Mutating a nanobody against a Spirosoma NlpE domain protein

The target is an NlpE C-terminal OB domain-containing protein from Spirosoma.

Target sequence: MKKALVFFLLIGLGACSESSQLAVQPDPLLGPVQEADGTLSDQAAVDGCGLLLSIKRNASTTDQYAVSDSSLALVKQYLVYSYAVAKLDATVRFQPTGRKKEVLCGFAGFKPFDEVLILSIKPR

Starting nanobody, numbered sequentially along the chain: QVQLQQSGGGLVQAGGSLRLSCAASGRTSSIIAVGWFRQAPGKEREFVGGIFLASGSTTYADSVRGRFTISRDDAKATVYLQMNSLKPEDTAVYYCATIVRRSYSDYFDVVQIWGQGTQVTVSS

Co-folded model of the target and the binder:
């Protein structure tokens, strides 16, 4: 009984090829889940803003969001820093939290952004 | 923790020169950028110039471009503002400020740390 259960668990875990992507369950108390192509970036070291999610909505409109503290562990698994900056194009699933979070934007100082919870990141 | 000590201000005649220093101590390896700001009596604080340490890139406000130069001494953890061709309208309290990554466990946590200020007075 115990050895057969261990073998089934190991076989189930052996299909981990589909677990290469990390995902968070949606929070039913937050805003609606959105999915969009966007850019995760940290440009604080080159007179840009710290960590933001940027979603181009049309030719003249780009929405920018701060990333919730609870999403930072997920984002860290995908962002790669080169010379203290990072940029990643990805399809992102996210929810608005209804809060604002301040992000440092170079010498212009802290600016408020609408905050999102990130549920999943799929690099492009 | 980062602490800043400013020096080098004073009284100078128009057309003269001064060099301001901004010496950092503590976790100086966590500093990613250094900026200079000034505030004249009855005016809002304004950006003067700054340097991003990884790239060495500098930027200046239009009112000081060509007259002021930012340099650094990494061994002393010090940034300098060389002010040439000084004018009475350059009279202000000058502040250095650093952009600092506060936590190694959260690479996205950045803050500004300000120096104490130094008076520069340019007489006609």
């Amino acid at each position: 009984m115990k050895k057969a259960l261990v073998f089934f668990l190991l076989i189930g875990l052996g299909a981990c090829s589909e677990s290469s992507q990390l995902a968070v369950q949606p929070d039913p108390l937050l805003g609606p889940v959105q999915e969009a192509d966007g850019t995760l970036s940290d440009q604080a070291a080159v007179d840009g803003c710290g960590l933001l999610l940027s979603i181009k909505r049309n030719a003249s409109t780009t929405d920018q969001y701060a990333v919730s503290d609870s999403s930072l562990a997920l984002v860290k698994q995908y962002l790669v820093y080169s010379y203290a900056v990072a940029k990643l194009d990805a399809t992102v699933r996210f929810q608005p939290t209804g809060r604002k979070k301040e992000v440092l934007c170079g010498f212009a100082g802290f600016k408020p952004f609408d905050e999102v919870l990130i549920l999943s990141i799929k690099p492009r | 923790q980062v602490q800043l000590q400013q020096s080098g201000g004073g009284l100078v005649q128009a057309g003269g020169s001064l060099r301001l220093s901004c010496a950092a101590s503590g976790r100086t390896s966590s500093i990613i950028a250094v900026g200079w700001f000034r505030q004249a009596p009855g005016k809002e604080r304004e950006f003067v110039g700054g340097i991003f340490l990884a790239s060495g890139s500098t930027t200046y406000a239009d009112s000081v471009r060509g007259r002021f130069t930012i340099s650094r001494d990494d061994a002393k953890a010090t940034v300098y503002l060389q002010m040439n061709s000084l004018k009475p309208e350059d009279t202000a309290v000058y502040y250095c400020a650093t952009i600092v990554r506060r936590s190694y466990s959260d690479y996205f946590d950045v803050v500004q740390i300000w120096g104490q200020g130094t008076q520069v007075t340019v007489s006609s």

All structures and outcomes here are computed predictions, and none has been measured.

Q: The first mutant carries Val34→Ile, Ile99→Leu, Asp106→Gly and Tyr107→Arg. The binder's Ile99, in CDR3, rests against target Leu104, Gly106 and Phe107, while the other three only graze the target. Do these mutations disrupt association?

A: Yes, association is predicted to be disrupted, so the starting design remains the parent sequence. No reliable bound arrangement emerges, and the loss cannot be assigned to any one mutation.

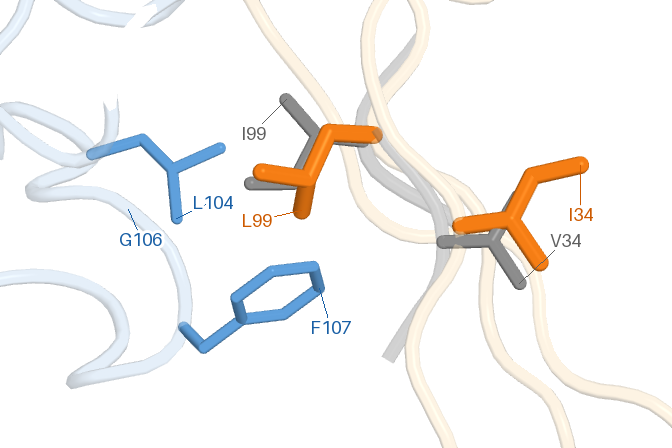
Binder Ile99→Leu and Val34→Ile, with old side chains gray, new ones orange, and target Leu104, Gly106 and Phe107 blue. These views use one predicted model apiece and draw its polar contacts as dashes; the description keeps to bonds found in a majority of the models.

Q: Ala33 in CDR1 touches target Phe107, and Phe108 in CDR3 nestles among target Leu51, Leu72, Lys76, Leu79 and Tyr81. Could you say whether Ala33→Trp with Phe108→Ile is favorable for binding?

A: No, it is predicted to be very unfavorable, and the mutant cannot be placed with confidence. Tryptophan may crowd target Phe107, or isoleucine may underfill the mostly hydrophobic patch that held the ring.

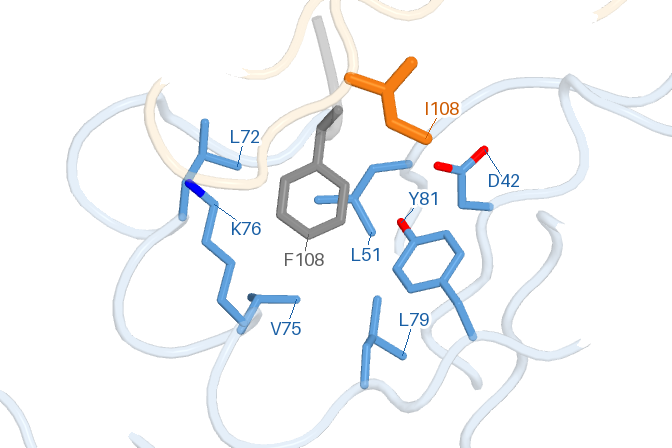
Binder Phe108→Ile, overlaid on the parent's pose, near target Leu51, Leu72, Lys76 and Tyr81.

Q: Binder Ala33 lies against target Phe107, and binder Asp106 brushes target Lys76. With Ala33→Leu and Asp106→Gln, is binding tightened or loosened?

A: Loosened, by the look of the prediction, with no dependable complex. Position 33 may have little room, though losing a negative charge near the lysine could also matter.

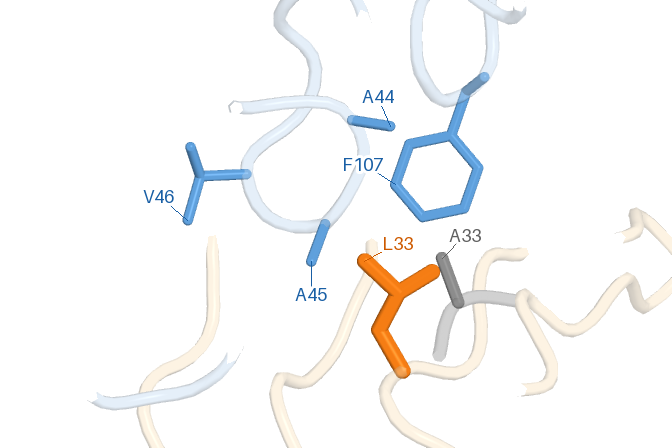
Binder Ala33→Leu beside target Ala44, Ala45, Val46 and Phe107.

Q: Phe52 in CDR2 covers target Ala45, Val46, Asp47 and Phe107. Binder Ala33 and, faintly, Ile51 meet that same Phe107, while binder Phe108 occupies the leucine-rich patch. Do Ala33→Gly, Ile51→Val, Phe52→Leu and Phe108→Leu weaken the interaction?

A: Yes, they greatly weaken the modelled interaction, leaving the binder's position uncertain. Removing two aromatic rings plausibly costs much nonpolar contact, but the four mutations are not separated here.

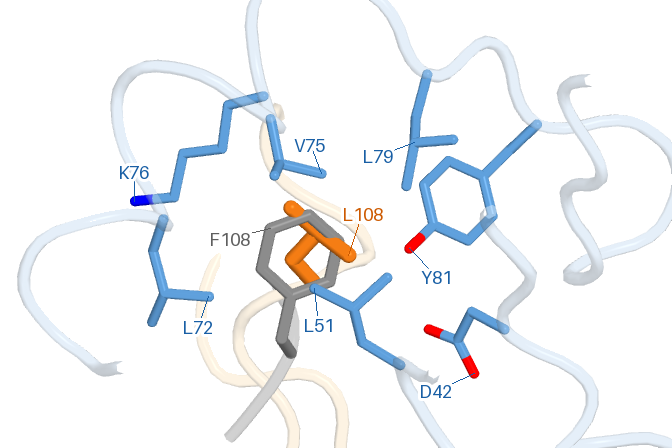
Binder Phe108→Leu among target Leu51, Leu72, Lys76, Leu79 and Tyr81.

Q: Binder Phe52 spans target Ala45 to Asp47 and Phe107, and Gln112 in CDR3 leans on target Leu104. True or false: Phe52→Ser with Gln112→Glu would cost some binding.

A: True, much of the predicted binding is lost, and no convincing complex forms. Serine is probably too small to replace the ring, and glutamate may sit poorly beside a leucine.

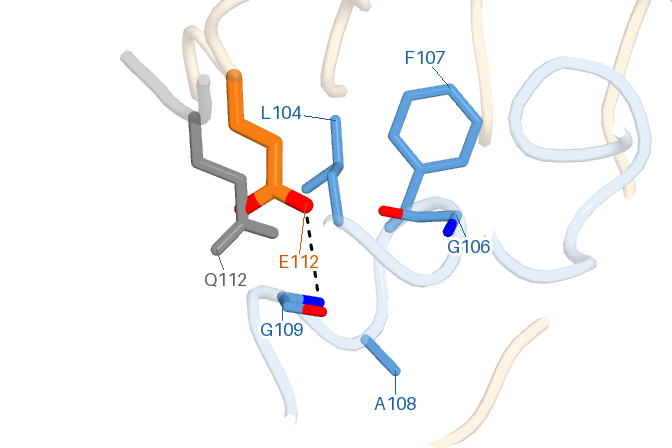
Binder Gln112→Glu near target Leu104, Gly106 and Phe107.

Q: What's the binding verdict on Phe52→His with Ser105→Tyr? The first replaces the ring beside target Ala45 and Phe107, and the second a CDR3 residue whose backbone hydrogen-bonds to target Lys76.

A: Unfavorable: much weaker computed binding, without a trustworthy structure. Histidine may be too polar for this surface, or tyrosine may distort the loop.

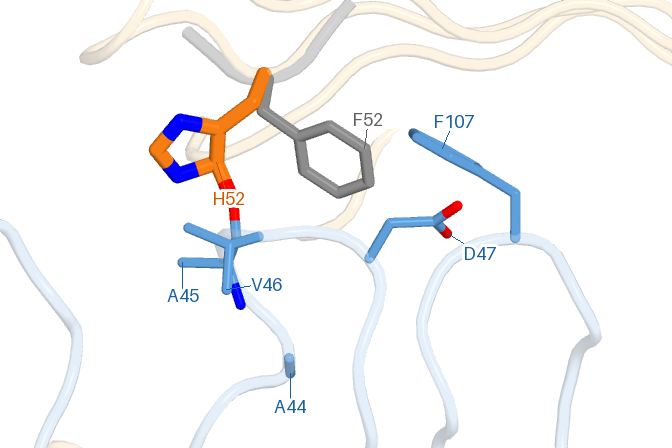
Binder Phe52→His beside target Ala45, Val46, Asp47 and Phe107.

Q: The binder's Tyr107, in CDR3, only skims target Asp42. Does Tyr107→Val disrupt association?

A: No, predicted association is essentially unaffected, and the parent sequence is kept. Valine settles against target Tyr81. The tyrosine ring seems to contribute little in this version of the loop, and the new contact brings no evident gain.

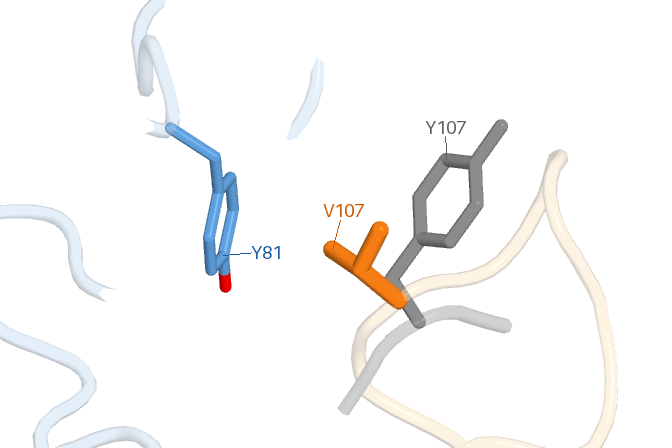
Binder Tyr107→Val with target Tyr81.

Q: Ile32 in CDR1 sits on target Ala44 and Ala45. Binder Ala33 meets target Phe107, binder Asp106 grazes target Lys76, and binder Gln112 meets target Leu104. Would you call Ile32→Phe, Ala33→Val, Asp106→Trp and Gln112→His a favorable combination?

A: No, it is expected to be strongly unfavorable, and its contacts cannot be read reliably. Enlarging residue 33 again accompanies a loss, which suggests crowding without isolating it.

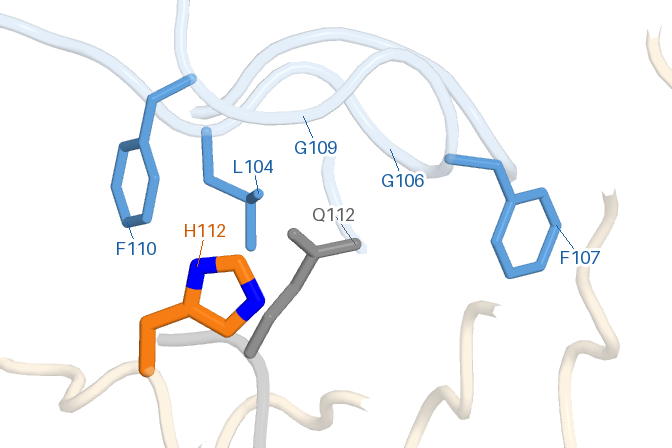
Binder Gln112→His near target Leu104, Phe107 and Phe110.

Q: Binder Phe52 lies by target Ala45 and Phe107, and binder Phe108 in the patch around target Leu51. With Phe52→Lys and Phe108→Val, is binding tightened or loosened?

A: Greatly loosened, according to the prediction, with no settled placement. A charged, flexible chain and a short, branched one are probably poor substitutes for broad hydrophobic rings.

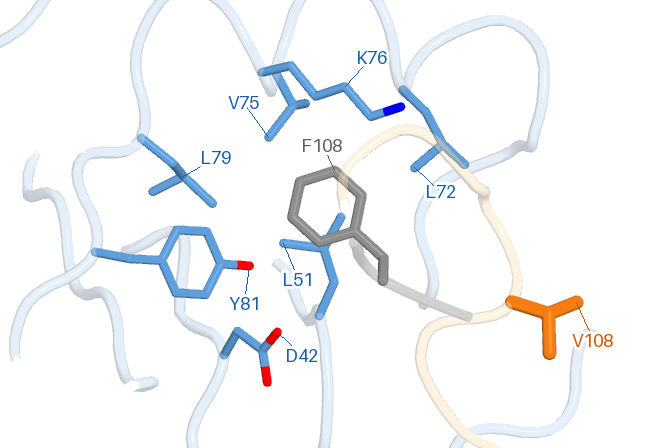
Binder Phe108→Val, overlaid on the parent's pose, near target Leu51, Leu72 and Tyr81.

Q: Take those same two rings, along with binder Ser105, bonded to target Lys76, and binder Gln112, against target Leu104. Do Phe52→Trp, Ser105→Asp, Phe108→Gln and Gln112→Val weaken the interaction?

A: Yes, the computed interaction weakens sharply, and no credible arrangement remains. Polar glutamine among the target's leucines is one suspect, and an oversized ring at position 52 is another.

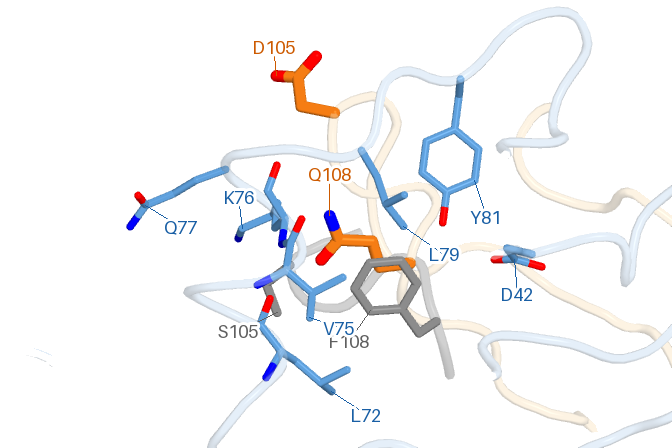
Binder Phe108→Gln and Ser105→Asp near target Leu72, Lys76, Leu79 and Tyr81.

Q: Within CDR3, Ile99 contacts target Leu104, Gly106 and Phe107. Binder Ser103 has no steady partner, Ser105 bonds to target Lys76, and Val110 touches target Leu104. True or false: Ile99→Leu, Ser103→Asp, Ser105→Pro and Val110→Asp would cost some binding.

A: False; the mutant gains predicted binding and becomes the parent sequence. Leu99 keeps the same partners, Asp103 has no steady contact, and Pro105 only brushes target Lys76. Asp110 still touches target Leu104 but approaches the like charge of target Asp42. Binder Tyr107 picks up target Leu72, while binder Phe108 releases target Leu72 and Leu79.

These contacts do not readily explain the gain, though proline may stiffen the loop in a useful shape. Ile99→Leu also appears in the first mutant, so a losing combination need not condemn each member.

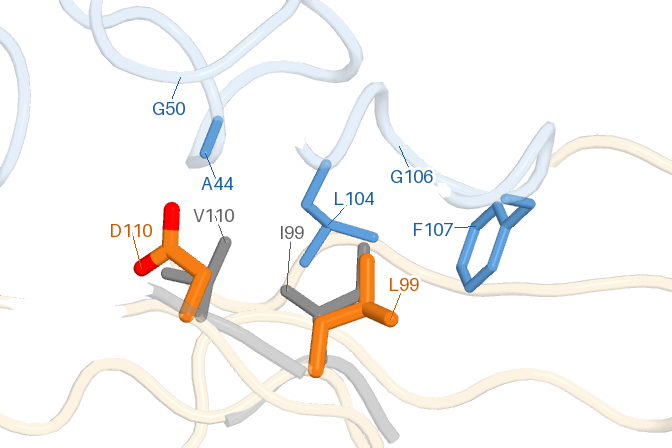
Binder Ile99→Leu and Val110→Asp near target Leu104, Gly106 and Phe107.

Q: Binder Ala33 still rests on target Phe107, and binder Gln112 on target Leu104. What's the binding verdict on Ala33→Gly with Gln112→Met?

A: Favorable: stronger predicted binding, and both mutations join the parent sequence. Gly33 lightly touches target Phe107, and Met112 skims target Phe107, Gly109 and Phe110. Such faint contacts leave the cause unclear. Glycine may give the target's ring room, or methionine may suit its nonpolar surroundings.

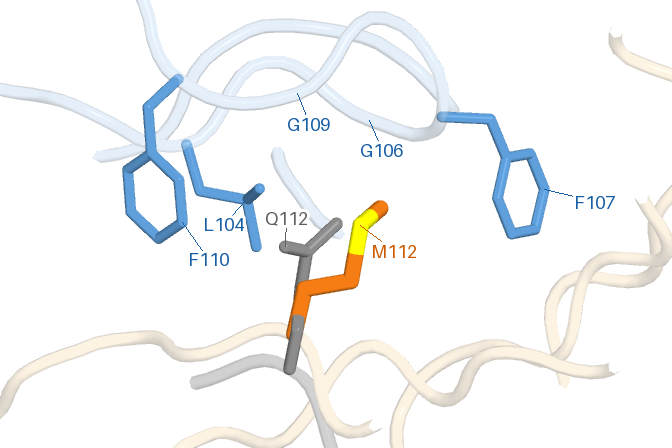
Binder Gln112→Met near target Leu104, Phe107, Gly109 and Phe110.

Q: Ile51 in CDR2 just reaches target Phe107, and Tyr104 in CDR3 makes a backbone hydrogen bond to target Lys76. Do Ile51→Phe and Tyr104→Ile disrupt association?

A: Yes, modelled association is disrupted, and neither is kept. Phe51 remains marginal, and Ile104 loses the hydrogen bond, although binder Asp106 gains contact with target Ala73. A beta-branched residue may shift the backbone away from the lysine, but Phe51 could share the blame.

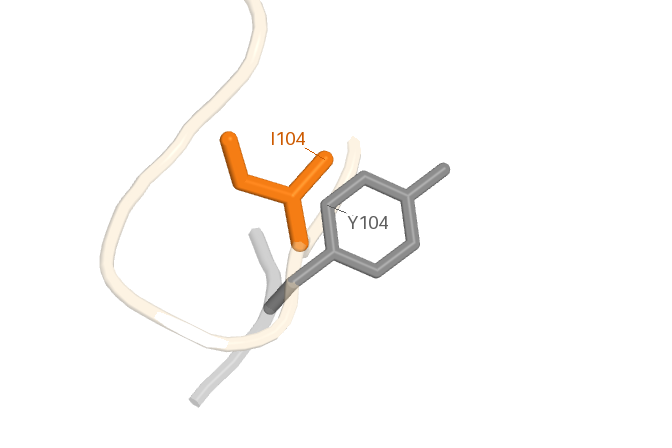
Binder Tyr104→Ile, with no target residue near enough to draw.

Q: Ile32 in CDR1 lies against target Ala44 and Ala45. Could you say whether Ile32→Tyr is a favorable change?

A: Yes, it is predicted to be highly favorable, and it enters the parent sequence. Tyr32 covers the same alanines. Elsewhere, binder Pro105 gains a backbone hydrogen bond to target Lys76, binder Asp106 meets target Ala73, and binder Leu99 leaves target Leu104. As a lone mutation, this one earns the credit. A flat ring may fit better over the small alanines and let CDR3 settle differently.

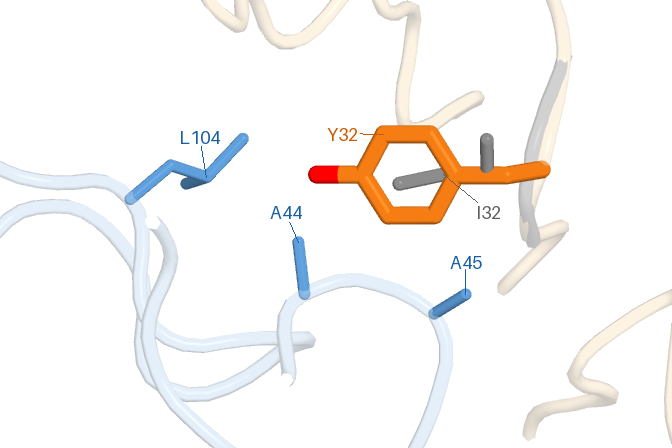
Binder Ile32→Tyr with target Ala44, Ala45 and Leu104.

Q: Binder Gly35 grazes target Phe107, and binder Phe52 covers target Ala45, Asp47 and Phe107. In CDR3, Asp106 meets target Ala73, while Tyr107 contacts target Asp69 and Leu72 and bonds through its backbone to target Lys76. With Gly35→Ile, Phe52→Ala, Asp106→Lys and Tyr107→Gly, is binding tightened or loosened?

A: Much loosened in the prediction, so the parent sequence stands. No reliable complex is available to inspect. Stripping two contacting rings is a likely cause, and a positive charge near target Lys76 or added bulk at position 35 may contribute.

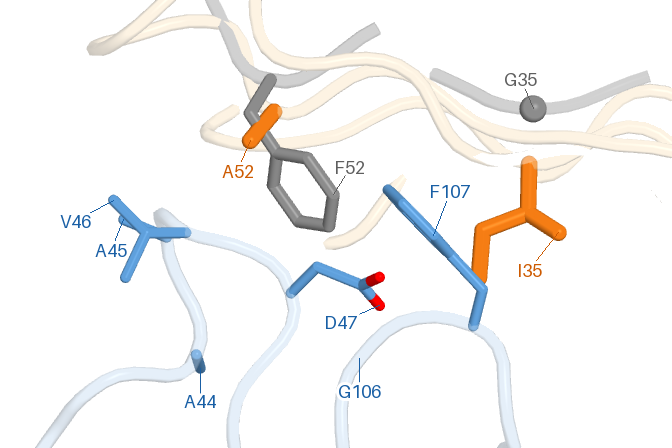
Binder Phe52→Ala and Gly35→Ile near target Ala45, Asp47 and Phe107.

Q: Binder Phe52 rests on target Ala45, Asp47 and Phe107, and the backbone of binder Pro105 bonds to target Lys76. Do Phe52→Tyr and Pro105→Ser weaken the interaction?

A: No, the predicted interaction is essentially unaffected, and the parent sequence stays. Tyr52 keeps the ring's contacts and adds a hydrogen bond to target Asp47, while Ser105 only brushes target Lys76. One bond may offset the other, or both mutations may matter little.

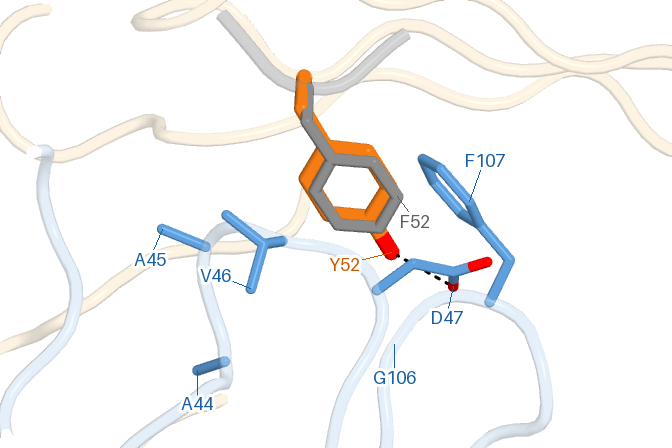
Binder Phe52→Tyr beside target Ala45, Asp47 and Phe107.

The best design overall carries Ile32→Tyr, Ala33→Gly, Ile99→Leu, Ser103→Asp, Ser105→Pro, Val110→Asp and Gln112→Met. It is predicted to bind far better than the start, with a confidently modelled interface.

Final sequence: QVQLQQSGGGLVQAGGSLRLSCAASGRTSSIYGVGWFRQAPGKEREFVGGIFLASGSTTYADSVRGRFTISRDDAKATVYLQMNSLKPEDTAVYYCATLVRRDYPDYFDDVMIWGQGTQVTVSS

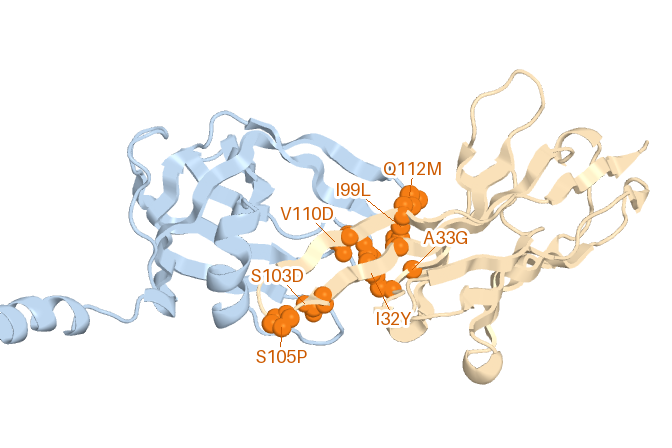
The final complex, with the target pale blue, the binder pale orange and the mutated side chains as orange spheres.

The predictions favor a hydrophobic cradle for target Phe107, built from the binder's framework Phe37 and Phe47, CDR2 Phe52 and CDR3 Leu99. Position 52 appears to want phenylalanine or tyrosine, since every mutant with anything else there fares much worse, though always alongside other mutations. The clearest single preference is tyrosine at binder position 32, over target Ala44 and Ala45. Next to it, position 33 seems best kept to glycine or alanine.

They also favor a CDR3 that engages the target's helix around Lys76. In the final model, that lysine forms a salt bridge with binder Asp103 and hydrogen bonds with the backbone of binder Tyr104, Pro105 and Tyr107. Binder Tyr107 also lies on target Asp69 and Leu72, binder Asp106 on target Ala73, and binder Phe108 on target Leu51 and Lys76. Beyond the helix, binder Arg101 pairs with target Asp42, and binder Asp110 touches target Leu104.

The changes to avoid, as inferred from combined mutations, are added bulk at binder position 33, small, aliphatic or charged residues at 52, loss of the aromatic ring at 108, and substitutions likely to pull much of CDR3 away from target Lys76.